The starting design was an antibody Fv set against a thiamine-binding protein domain-containing protein from the TACK group of archaea. Its heavy (HC) and light (LC) variable domains are each numbered sequentially, as is the target. All structures here are predictions, and the binding outcomes were calculated from those models rather than measured.

Target: MVHAEISIYPMGTQSTSASFYIAKSIEAIRGLEGVRHEITPMGTLLEARTLGEIFEAADMMCEAVHNLGVGRVEVVLKVDSRRDKAQSMDDKMGSVKKHLGQDI

Starting design: VH: EVKLLESGGGLVQPGGSLKLSCAASGFTVGRALLNWVRQAPGKGLEWIGEIRAIGGKTNYTPSLKDKFIISRDNAKNTLYLQMIKVRSEDTALYYCVRLTSDHWALVSWGQGTLVTVSA VL: QAVVTQESALTTSPGETVTLTCRSSTGAVADGHIANWVQEKPDHLFTGLIGGTSYRLPGVPARFSGSLIGDKAALTITGAQTEDEAIYFCALIGPNYIVFGGGTKLTVL

This is the structural model for those sequences.
């Protein structure tokens, strides 16, 4: 599995609130099978089977912001491409909880 | 309600061709990860291939890639399997199957359509 | 491409716990794969049970669970019932393929 965290920063908008643009970027991939997402306070977690799908999802999210008339978008994308273990988001959180002594 | 309905099966001669359909309802084919799977009489399941939502890329079991073409028509909300130069070993029930990325699960199976290849 | 191996047949009794296993020819199942479990009942009725290796699908009875045991994927039925008599397929999901095991015939006497 391939995991990523994406943060999208629309630049030069009239509003200091980015939440509208972030919501539109997430709508671009909502219900799109082949990528799983989870919203966090600092960004959006992504999961896909391949690197290419992560990059295509990120491209779609950025295009959604540009399509709202934003001329400049800054993106921070952190990618964990793991070919030695197919671990899902559920498995990653379960593993951390087990080491913290929490039941799964 | 999510439904998958395969059709287009029937009797076909060796060397012929046949196009199977999978009509979908309750979800949008163009945003789905869809698969074709077959089961020959008295045999297990064999994955034929997939079509991805992202980019529309198709992937196939390597030994089958020259025998099948997976495509979709988003306007008709329908998945297709084109069978090329069929052989007797292609006699099987053919299923379309949806794979969701929420939990990477094979959640929805059609009822299958029977293809019979007879000499 | 991986060959997926399952027990050909298992027999259990009502109320017993039974575990079905799924092995990849390429090594540990978790090395590149996510496991799914699918039930086949007569006549060719397929129902998804487990996805994401351990996620029980909605509507699937709580007695079914998925896990990893060593290098294998496992389906455990805790307190088997007579209606659990069926064929169970393991499916291993890789980056650009899915491979099915040969299926396990479970008999509940």

The HC covered the target loop from Arg30 to Val35. HC Arg31 hydrogen-bonded to the backbone there, HC Ile54 lay against target Leu32 and Val35, and HC Trp104 nestled among target Met1, Gly34, Glu47, Ala48 and Arg49. Salt bridges joined HC Arg98 to target Glu33, HC Glu50 to target Arg49, and HC Arg52 to target Glu53. The LC met target Met1, Arg49 and the loop around Ala86.

The first variant changed HC Ala53 to Asp and LC Gly32 to Tyr, and predicted binding was weaker. Ala53 had rested on target Leu32, while Gly32 had grazed target Arg83, Lys85 and Ala86. The variant could not be placed reliably, so its contacts are unknown. A charge beside leucine or a ring replacing glycine could each have been responsible.

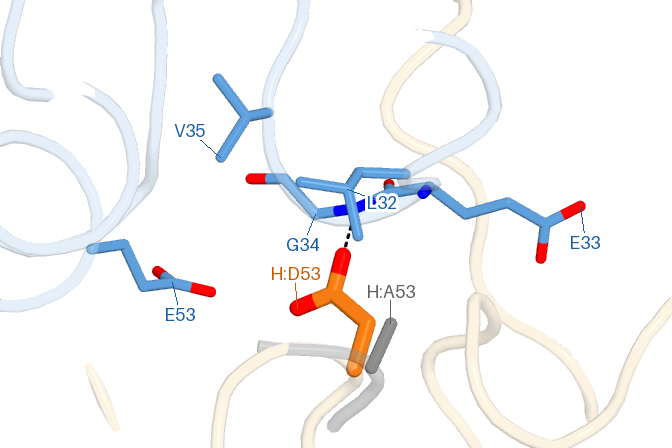
HC Ala53 to Asp near target Leu32, Glu33 and Glu53, with the old side chain gray, the new one orange and target residues blue. Only one of the repeated predictions is pictured each time, with dashes for its possible hydrogen bonds; only those that persist from model to model count as bonds in the text.

Changing LC Gly32 to Glu alone left the ranking about the same. The glutamate only brushed target Ala86 and formed no salt bridge with the basic residues nearby, though LC Asp31 gained a backbone hydrogen bond to target Lys85. The starting design remained the current lead.

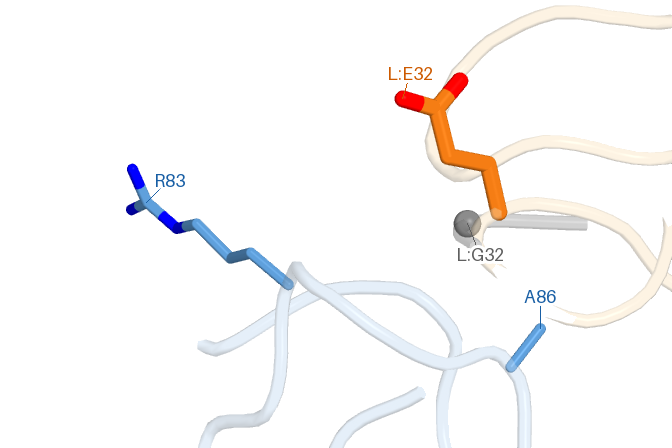
LC Gly32 to Glu, with target Arg83 and Ala86.

A variant combining HC Gly55 to Asn, HC Thr100 to Ser, LC His33 to Tyr and LC Ile34 to Leu ranked higher and became the current lead. Asn55 hydrogen-bonded to target Glu56, which glycine had scarcely reached, and HC Arg52 gained a salt bridge to the same residue. Leu34 extended its packing from target Met1 to Ala86 and Ser88, while Ser100 and Tyr33 stayed marginal. No single change could be credited.

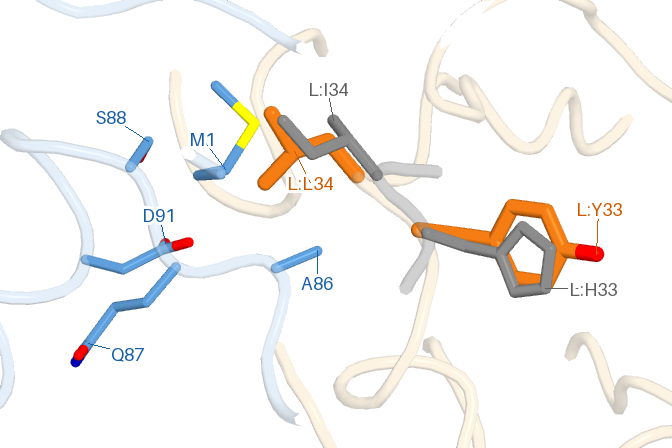
LC Ile34 to Leu and LC His33 to Tyr, with target Met1, Ala86 and Ser88.

HC Ser100 to Asn with LC Asp31 to Asn made no real difference to predicted binding, and neither was kept. Asn100 gained a hydrogen bond to target Glu33 as HC Arg52 lost one to that residue's backbone, perhaps an even trade. Asn31 preserved the bond to target Lys85, which used only backbone atoms.

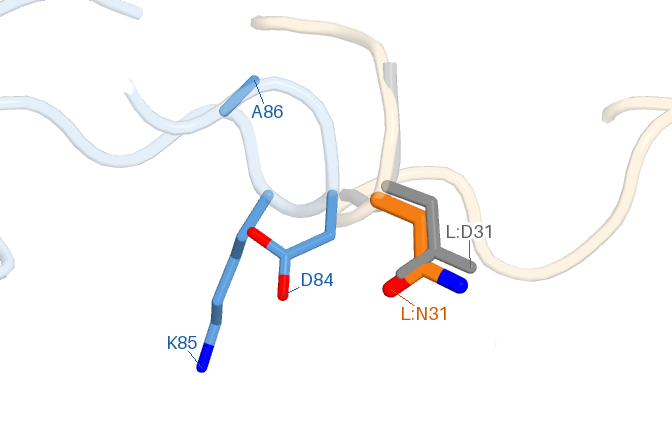
LC Asp31 to Asn beside target Asp84, Lys85 and Ala86.

With LC Thr53 changed to Arg, the design ranked level with the current lead, which stayed in place. Threonine had made no consistent contact, whereas the longer arginine reached the backbone of target Ala86 and formed a salt bridge with target Asp91. Why these bonds brought no gain was unclear.

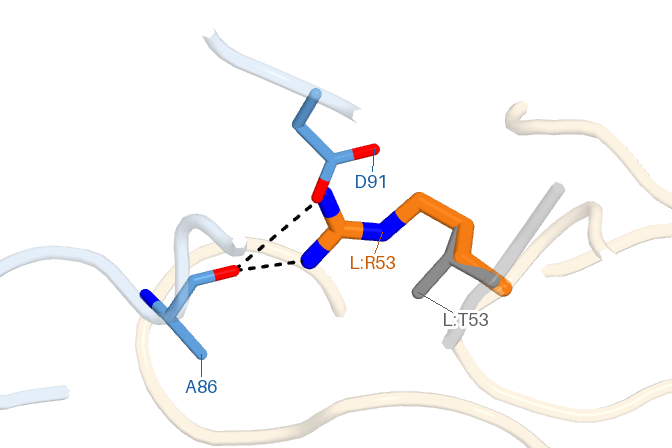
LC Thr53 to Arg, with target Ala86 and Asp91.

Returning LC Leu34 to Ile was computed to be neutral, and leucine was retained. Isoleucine still packed against target Met1 and Ala86, giving up only Ser88. Either branched hydrocarbon seemed to suit the site, suggesting that the earlier gain owed little to leucine.

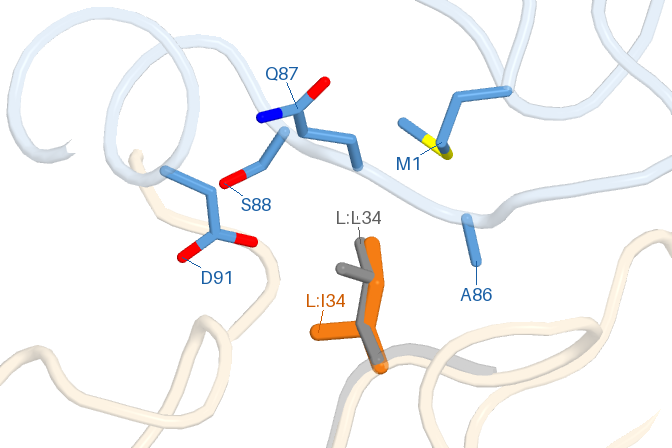
LC Leu34 to Ile, with target Met1, Ala86 and Ser88.

HC Arg98 to Thr, paired with LC Gly32 to Trp, was predicted to weaken binding. The short, neutral threonine lost both the packing and the salt bridge with target Glu33, and the tryptophan merely skimmed target Arg83 and Ala86. The missing charge pair was the more obvious explanation, although the tryptophan may have contributed.

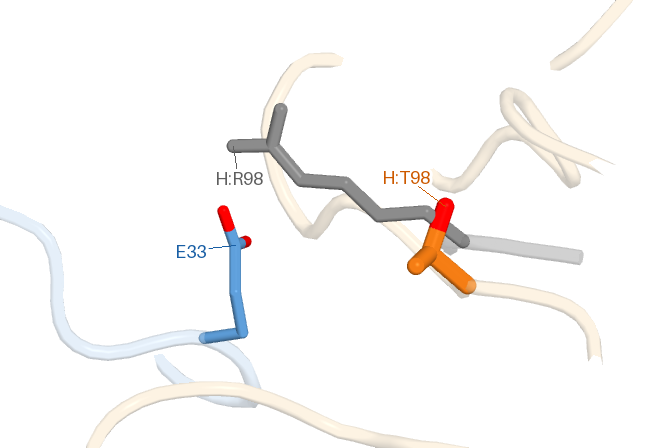
HC Arg98 to Thr, with target Glu33.

Another variant changed HC Ile54 to Glu, Arg98 to Lys, Ser101 to Asp and His103 to Glu. It was far less likely to bind, by the model, and yielded no trustworthy arrangement of the complex. In the current lead, these positions contacted target Leu32, Glu33, the Gly34 and Val35 backbone, and Asp90, respectively. Three new acids facing an already acidic surface plausibly caused repulsion.

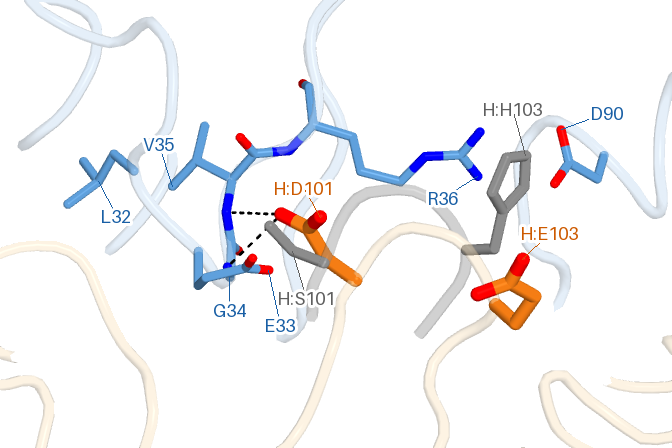
HC Ser101 to Asp and HC His103 to Glu, with target Glu33, Gly34, Val35 and Asp90.

LC Leu34 to Asp ranked lower. Where leucine had fitted against target Met1, Ala86 and Ser88, aspartate hardly reached Met1. A short, charged side chain was probably a poor substitute for hydrocarbon beside the methionine.

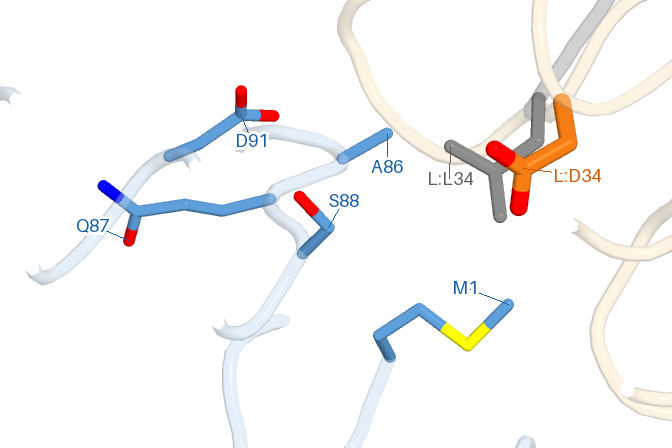
LC Leu34 to Asp, with target Met1, Ala86 and Ser88.

Changing LC Leu34 to Tyr was computed to be unfavorable as well. The ring stayed on target Met1 and added a hydrogen bond to target Glu47, but left Ala86 and Ser88. The bonds from HC His103 to target Asp90 and from LC Asp31 to target Lys85 also disappeared. Together, the substitutions here suggested a preference for a medium-sized aliphatic residue.

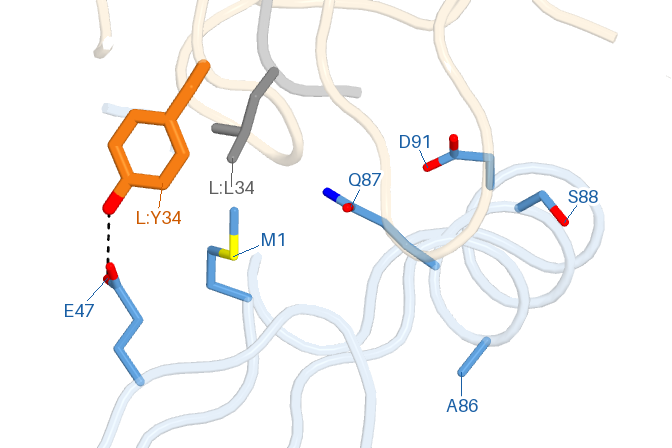
LC Leu34 to Tyr, with target Met1, Glu47, Ala86 and Ser88.

Predicted binding grew stronger with LC Pro95 to Arg, which was carried forward. The backbone hydrogen bond to target Arg49 survived, and the long side chain now lay against target Thr50. That added packing, or a loop freed from proline's constraint, may have outweighed the nearby positive charge of target Arg83.

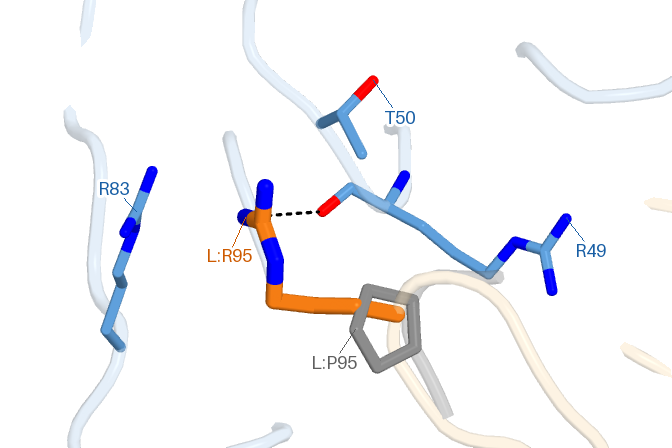
LC Pro95 to Arg, with target Arg49, Thr50 and Arg83.

LC Thr53 to Arg was tried on this new lead and again left the ranking essentially unmoved, so it was set aside. Arginine bonded to target Ala86 and Asp91 as before and also packed on Asp91. Exposed salt bridges often barely repay the cost of displacing water, which may have applied here.

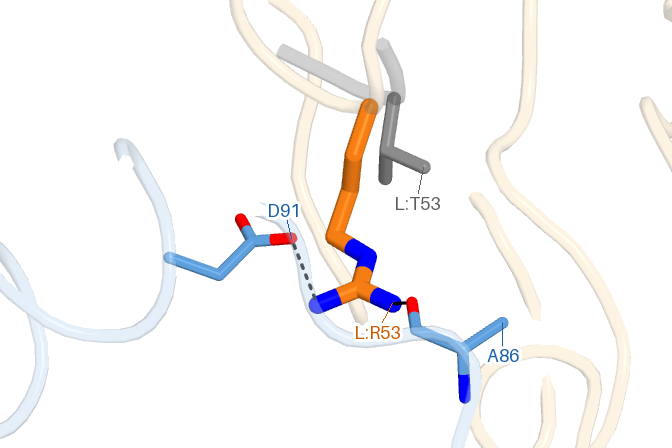
LC Thr53 to Arg in the Arg95 background, with target Ala86 and Asp91.

HC Leu33 to Asp together with LC Thr53 to Arg was predicted to strengthen binding, and both entered the current lead. Leucine had simply packed on target Glu33. Aspartate kept that contact, bonded to Glu33 through its own backbone, and added a hydrogen bond to the backbone of target Gly34. Arg53 repeated its earlier contacts. Since it had been neutral alone, the gain pointed to Asp33, though the two may have cooperated.

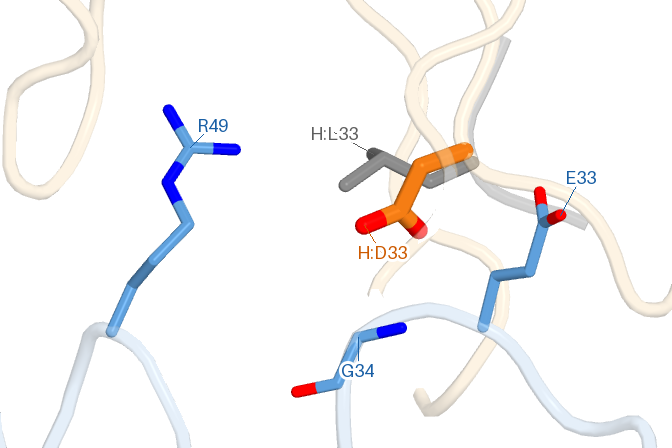
HC Leu33 to Asp, with target Glu33, Gly34 and Arg49.

The variant carrying HC Ile54 to Thr, HC Leu99 to Asn, HC Ser101 to Gly and LC Gly32 to Ser ranked below the current lead. Thr54 gained a hydrogen bond to target Glu53 but no longer packed on Glu56 or Ala57. Gly101 lost serine's packing on target Glu33 and Gly34 and its bond to the Val35 backbone. The other two positions remained peripheral, so the losses at 54 and 101 were the likelier causes.

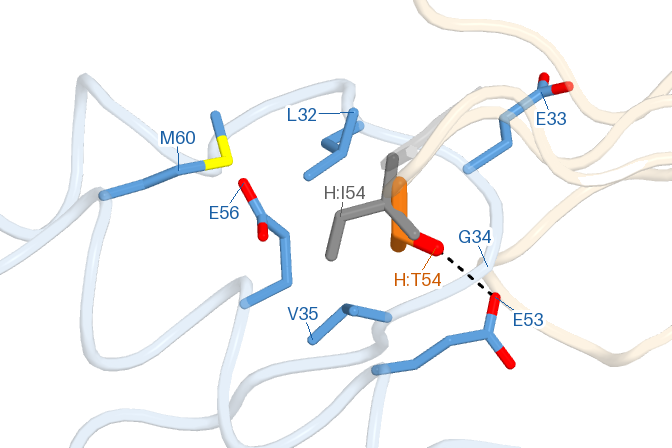
HC Ile54 to Thr, with target Leu32, Val35, Glu53 and Glu56.

HC Arg52 to Pro with LC Gly94 to Pro gave weaker predicted binding. The salt bridge from Arg52 to target Glu53 vanished, as did the backbone hydrogen bond from Gly94 to target Arg49. Contacts with target Ala86, Ser88 and Asp90 were lost too, hinting that one or both prolines had shifted the fit.

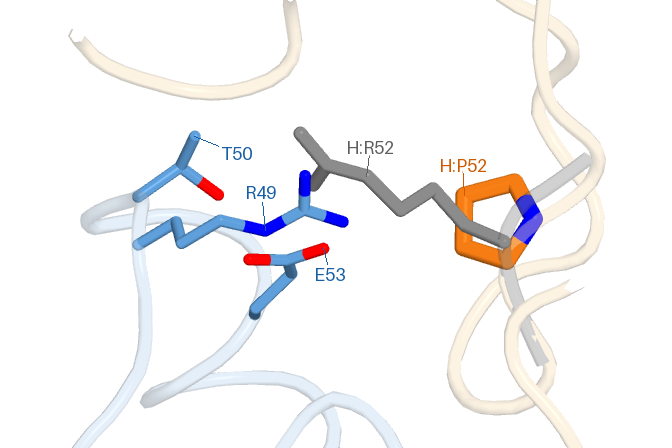
HC Arg52 to Pro, with target Arg49, Thr50 and Glu53.

HC Asn55 to Lys made the design more likely to bind, by the model, and it took over as the current lead. By this stage, asparagine was only brushing target Glu53 and Glu56. Lysine packed along Glu56 and formed a salt bridge with it, its length and charge apparently suiting this acidic helix.

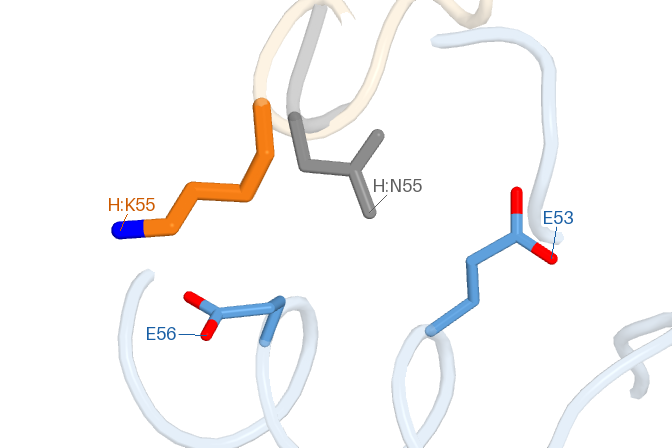
HC Asn55 to Lys, with target Glu53 and Glu56.

HC Arg52 to Glu was computed to be strongly unfavorable. Although it removed a positive charge from beside target Arg49, it replaced the salt bridge to target Glu53 with two acids facing each other. HC Ile54 also lost its packing on target Gly34 and Val35, and LC Ile93 left target Arg49. Like the proline variant, this suggested that pairing with Glu53 mattered greatly.

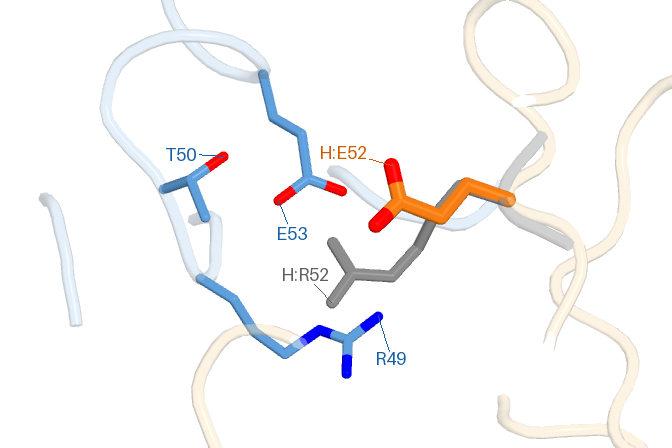
HC Arg52 to Glu, with target Arg49, Thr50 and Glu53.

The best design overall was the Lys55 variant, which ranked far above the start and had a confidently predicted interface. It carried HC Asp33, Lys55 and Ser100, and LC Tyr33, Leu34, Arg53 and Arg95. In its model, HC Asp33 also formed a salt bridge with target Arg49.

Final design: VH: EVKLLESGGGLVQPGGSLKLSCAASGFTVGRADLNWVRQAPGKGLEWIGEIRAIKGKTNYTPSLKDKFIISRDNAKNTLYLQMIKVRSEDTALYYCVRLSSDHWALVSWGQGTLVTVSA VL: QAVVTQESALTTSPGETVTLTCRSSTGAVADGYLANWVQEKPDHLFTGLIGGRSYRLPGVPARFSGSLIGDKAALTITGAQTEDEAIYFCALIGRNYIVFGGGTKLTVL

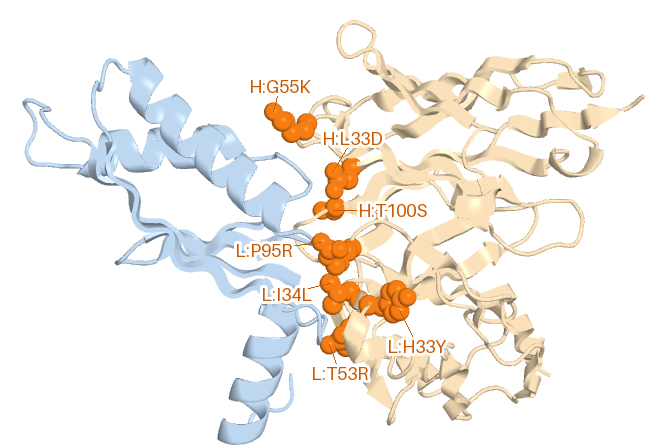
The final complex, with the target pale blue, the binder pale orange and side chains that differ from the start as orange spheres.

For this target, the predictions favor long, positive side chains facing its glutamates: HC Arg52 for Glu53, HC Lys55 for Glu56 and, less certainly, HC Arg98 for Glu33. They favor small polar residues at HC 33 and 101 to bond with the backbone of target Gly34 and Val35, a medium aliphatic residue at LC 34 against target Met1, and arginine over proline at LC 95 beside target Thr50. HC Ile54 on target Leu32 and HC His103 at target Asp90 appear worth keeping, though neither was changed alone. HC Arg31, Glu50 and Trp104 made persistent contacts but were never varied.

The models argue against an acid at HC 52, several new acids across the HC loops, and aspartate or tyrosine at LC 34. Prolines at HC 52 and LC 94 and large rings at LC 32 are suspect, but were seen only alongside other changes. Extra bonds at the margins, such as those from LC Arg53, gave no predicted benefit on their own.